# Variants of a minibinder against UPF0237 protein LrDSM24759_04480

The target was the UPF0237 protein LrDSM24759_04480 from Bacillota.

Target sequence: MKAILSVIGHDKVGIIASVSNLLAENKINILDVSQTIMEKEFVMMMSLALPETIDFQELTNKFNKLGKELGVEINLRNSKLYEAMHTLD

Starting binder sequence: SRTREFLEHLLDLVTDAYFRYGIPVVFFRAVKLPSGNFLVEFIAIFPDPGDPNGALTLSEEVEVNIRRGAYRRRTRRTLRRLVARVLANQ

All structures and outcomes described here were predicted computationally, and none was tested by experiment.

## 1. F19I

The change F19I, in the binder's first helix, lowered predicted affinity relative to the starting design. F19 had rested against target residues A3, I4, N78, S79 and Y82, whereas the mutant could not be placed on the target with confidence. The smaller, branched isoleucine probably could not fill the space occupied by the ring, and F19 was retained.

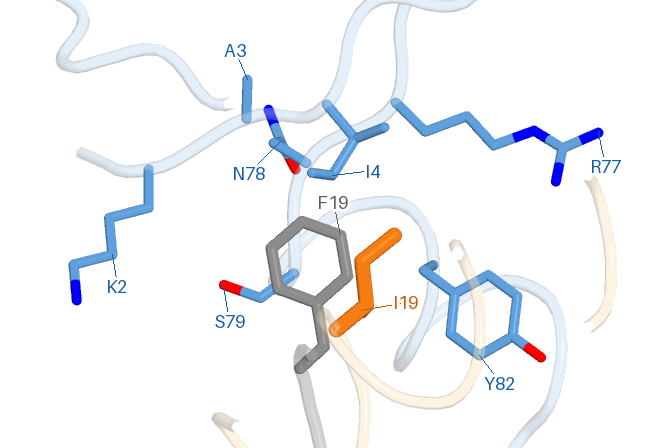
F19I beside target A3, I4, N78, S79 and Y82, with the old side chain in gray, the new one in orange and target residues in blue. Throughout, dashed lines are the polar contacts of just the one model drawn; the text follows the consensus of the predictions, so the two can differ.

## 2. P24Y

P24Y, in a binder loop, left predicted affinity about the same. Tyrosine lay against target D32, which proline had only grazed. Elsewhere, binder Y18 reached target K2 while binder F28 lost contact with target V43. The exchange brought no net benefit, and the starting design stood.

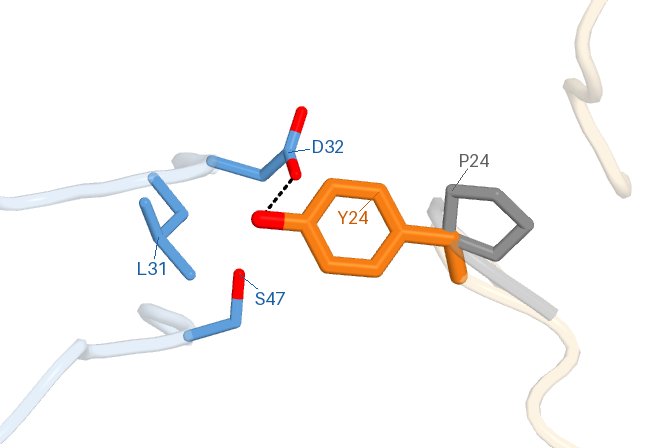
P24Y with target L31, D32 and S47.

## 3. D16W

The first-helix mutant D16W came out level with the starting design in the prediction. Aspartate had hydrogen-bonded to target Y82 and the backbone of target L88; tryptophan touched both residues without those bonds. Its larger surface may have offset the loss, or the bonds may have been worth little. The change was not kept.

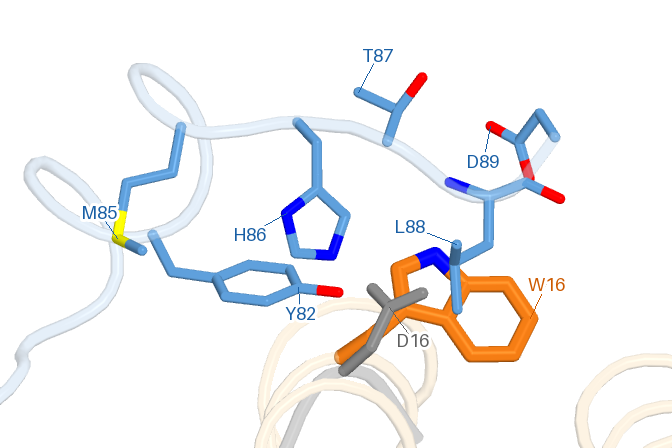
D16W with target Y82, L88 and nearby residues.

## 4. V25K

With V25K, in the first strand, the binder was predicted to bind better. Valine had scarcely reached target D32, but the long, positively charged lysine formed a salt bridge with it. This pairing plausibly outweighed the loss of the bridge from binder R4 to target E73 and of the contact between binder L11 and target M45. The mutant became the best design so far.

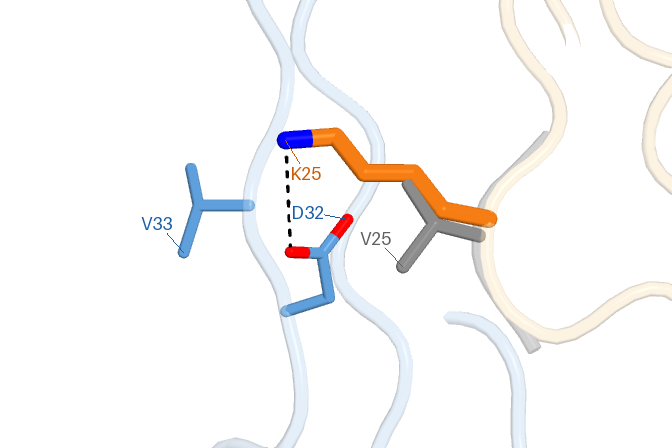
V25K with target D32 and V33.

## 5. F27R

F27R, further along that strand, made no appreciable difference to predicted affinity. Arginine preserved the contact with target S34 and formed a salt bridge with target D32, while binder L11 regained target M45. However, binder K25 lost its own bridge to D32, suggesting that one positive partner had merely replaced another. The change was set aside.

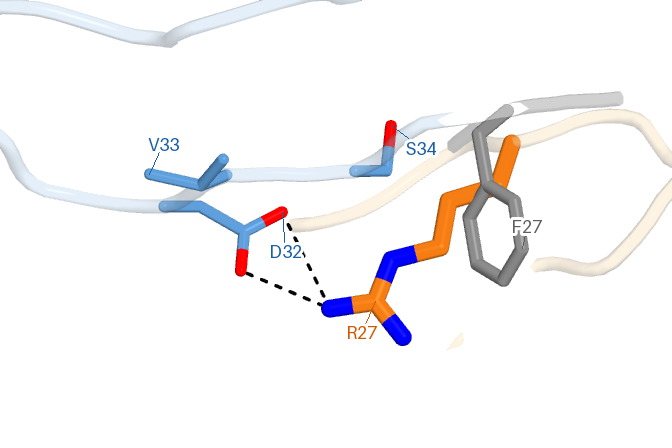
F27R with target D32, V33 and S34.

## 6. D16E

Predicted affinity was essentially unchanged by D16E in the first helix. Glutamate kept the charge and still touched target Y82, but lost the aspartate's hydrogen bonds and its contacts with target T87 and L88. Those interactions therefore seemed to contribute little. The binder retained D16.

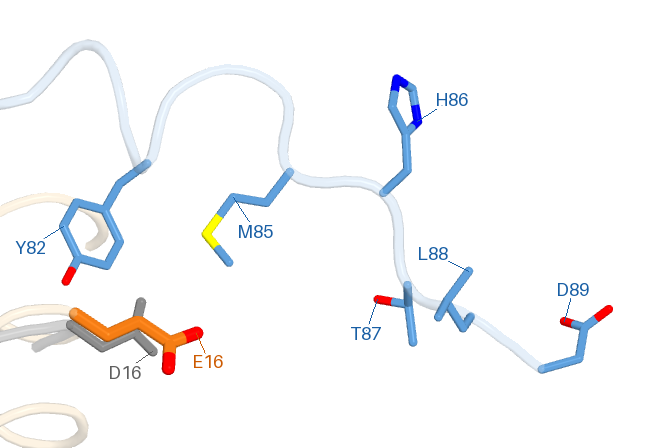
D16E with target Y82, T87, L88 and their neighbours.

## 7. F38V

F38V, in the binder's second strand, came out ahead in the prediction and was carried forward. Both side chains touched target M38, so the local contacts did not explain the gain. In the binder's first helix, T3 gained a hydrogen bond to target E39, T3 and R4 settled against target E41, and L7 left target M38. The smaller valine may have allowed this end of the helix to sit more favorably.

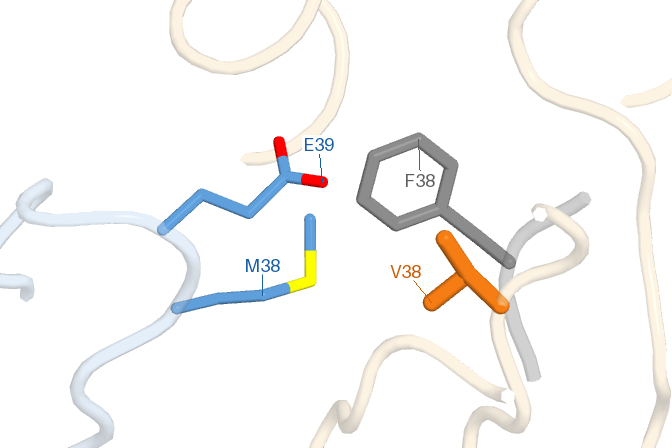
Binder change F38V with target M38 and E39.

## 8. D16N

The D16N mutant was predicted to bind about as well as the best design so far. The neutral asparagine only brushed target H86 and T87, giving up the hydrogen bonds to target Y82 and the backbone of T87 and L88. Neither these bonds nor a negative charge appeared necessary at this helical position, which remained aspartate.

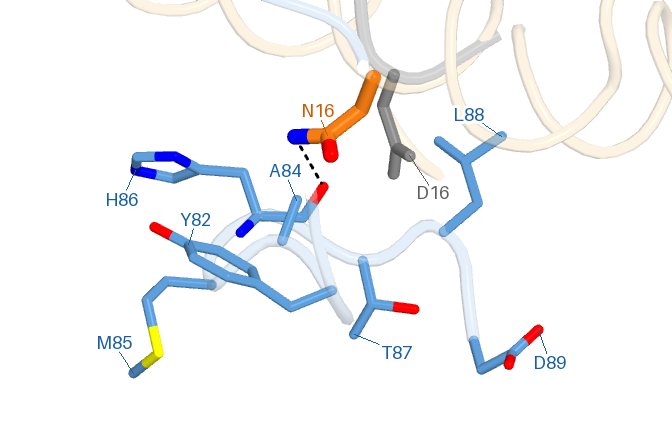
D16N with target Y82, H86, T87 and L88.

## 9. L13Q

L13Q, also in the first helix, had little effect on predicted binding and was not adopted. Leucine had made a hydrophobic contact with target L88, whereas the polar glutamine found no lasting partner on the target. This again suggested that the target's C-terminal end offered little grip.

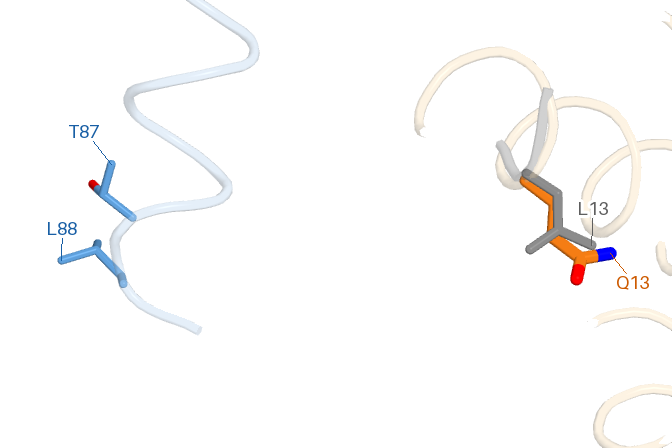
L13Q with target T87 and L88.

## 10. Y18E

Y18E, late in the first helix, came out behind in the prediction. Tyrosine had lain across target strand residues K2, I4 and S47. Glutamate still touched K2 and I4 and added a salt bridge with K2, but no longer reached S47. The charge pair apparently could not replace the broad surface of an aromatic ring, and the tyrosine stayed.

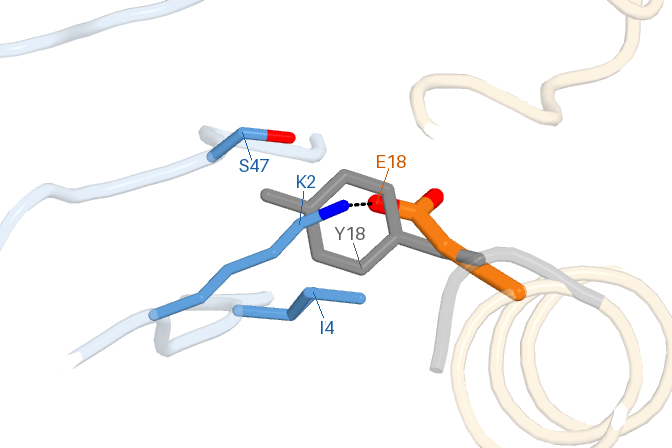
Y18E with target K2, I4 and S47.

## 11. E8R

Predicted affinity was higher with E8R, a charge reversal in the first helix. Glutamate had touched target I8 while sitting close to the similarly charged target E73; arginine formed a salt bridge with E73. Turning repulsion into attraction was the likeliest explanation, although binder R20 also gained a hydrogen bond to the backbone of target M85, and binder D16 lost its bond to target Y82. The change joined V25K+F38V in the best design so far.

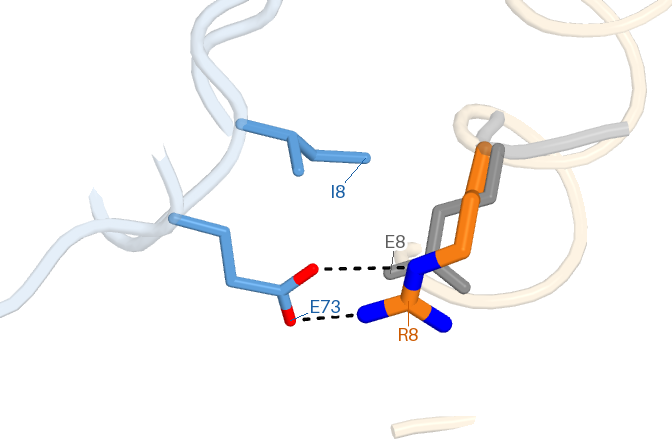
Binder change E8R with target I8 and E73.

## 12. L11V

L11V, in the middle of the first helix, was neutral in the prediction and was set aside. Leucine had contacted target S6, V43 and M45, while valine met I8 and M45, seemingly an even trade of mostly nonpolar contacts. Binder R8 gained contact with target I8, but binder S1, T3 and R20 lost interactions with target E41, M38 and M85, respectively.

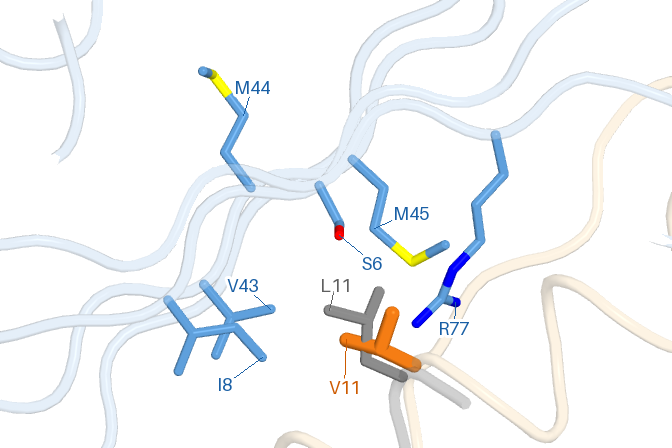
L11V with target S6, I8, V43 and M45.

## 13. L11V+V26L+F27R

The combination L11V+V26L+F27R, spanning the first helix and first strand, was predicted to bind better and became the best design so far. Binder V11 again met target I8 and M45, and binder R27 added a salt bridge with target D32 while staying against S34. Binder position 26 remained marginal, grazing target D32 instead of M45. Elsewhere, binder R8 and F28 gained contacts with target I8 and M45, respectively, and binder D16 and R20 lost their holds on target L88 and M85.

No single change could be credited. L11V had been neutral alone, as had F27R in an earlier background, and V26L was never tried separately. Together they may have seated the helix and strand better on the target's sheet.

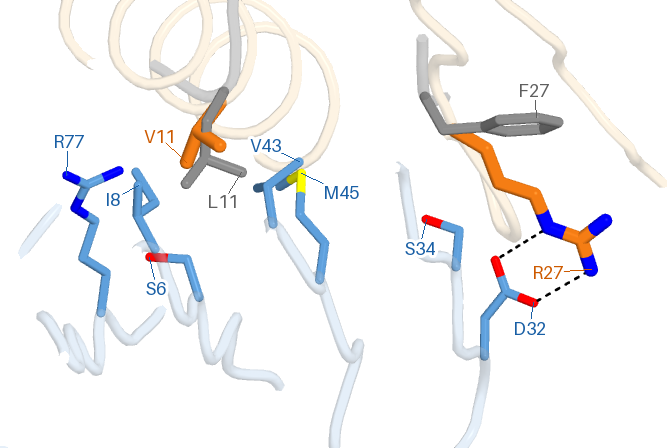
L11V+F27R with target I8, D32, S34 and M45.

## 14. R4I

R4I, near the start of the first helix, left predicted affinity roughly where it was. Arginine had touched target I8, G9 and E41 and formed a salt bridge with E41. Isoleucine kept only a simple contact with E41, from which binder L7 withdrew. The bridge thus appeared dispensable, but the change offered no gain and was not kept.

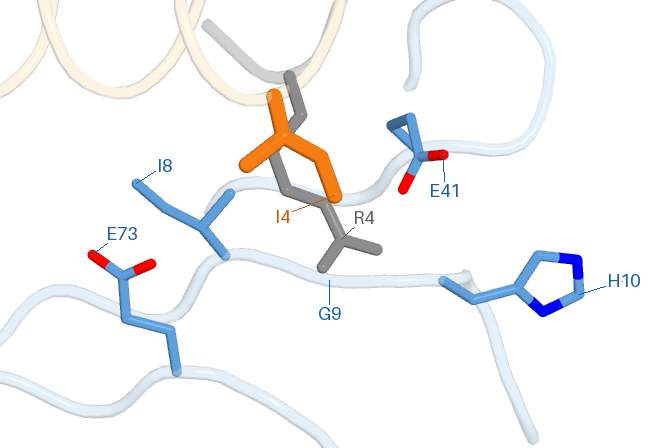
R4I with target I8, G9 and E41.

## 15. F19R

The first-helix mutant F19R was predicted to bind worse and was discarded. Phenylalanine had nestled among target A3, I4, R77, N78, S79 and Y82. Arginine offered only a hydrogen bond to the backbone of N78, and binder D16 lost contact with target Y82. Since isoleucine had also fallen behind, this site seemed to need the ring's shape, beyond length or hydrophobicity alone.

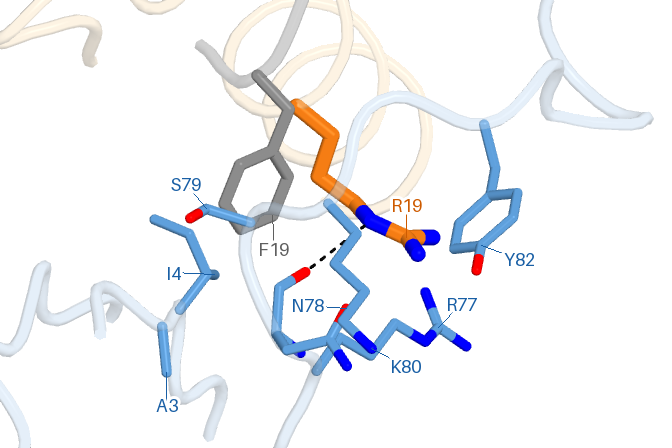
F19R with target A3, I4, R77, N78, S79 and Y82.

## 16. F6Y

F6Y, in the first helix, roughly tied with the best design so far in the prediction and was not adopted. Phenylalanine had touched target M38, whereas tyrosine made no persistent target contact. Binder L7 took up contact with M38, perhaps compensating, and binder F19 reached target K2.

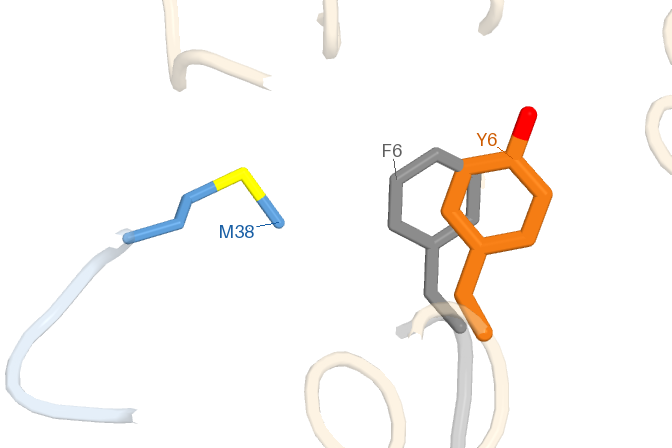
F6Y with target M38.

## The final design and the target's preferences

The best design overall was mutant 13, which carried E8R+L11V+V25K+V26L+F27R+F38V. It came out far ahead of the starting design in the prediction, and its interface was modelled with confidence.

Final binder sequence: SRTREFLRHLVDLVTDAYFRYGIPKLRFRAVKLPSGNVLVEFIAIFPDPGDPNGALTLSEEVEVNIRRGAYRRRTRRTLRRLVARVLANQ

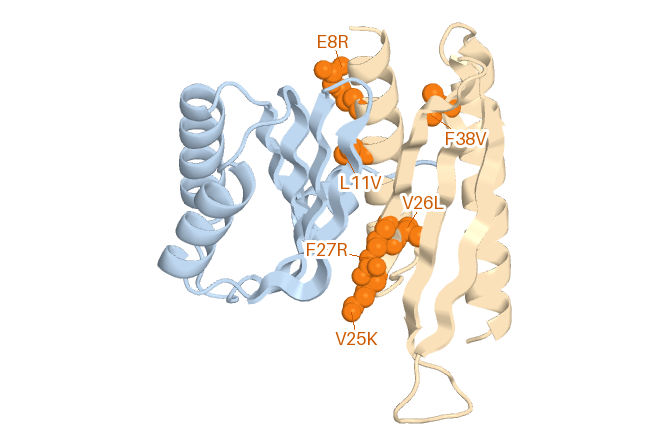
The whole final complex, with the target in pale blue, the binder in pale orange and the side chains that differ from the start as orange spheres.

The predictions favored a helix lying across the target's strands, with aromatic side chains at binder positions 18 and 19: tyrosine over target I4 and S47, and phenylalanine between target I4, Y82 and their neighbours. Nonpolar binder residues L7, V11, V14 and F28 covered target I8, V43 and M45. Binder F28 also made a backbone hydrogen bond to target T36, and binder D12 a salt bridge with target R77, although neither position was varied.

Around this core, the predictions favored arginine at binder position 8 facing target E73, a small valine at position 38, and positive charge on the first strand facing target D32. Lysine at binder position 25 helped alone, while arginine at 27 held that bridge in the final design. Binder positions 4, 6, 13, 16 and 24 tolerated the changes tried without benefiting, and contacts with the target's C-terminal end seemed to matter little. The features to avoid, according to the predictions, were a negative charge beside target E73 and the loss of either aromatic ring at binder positions 18 and 19.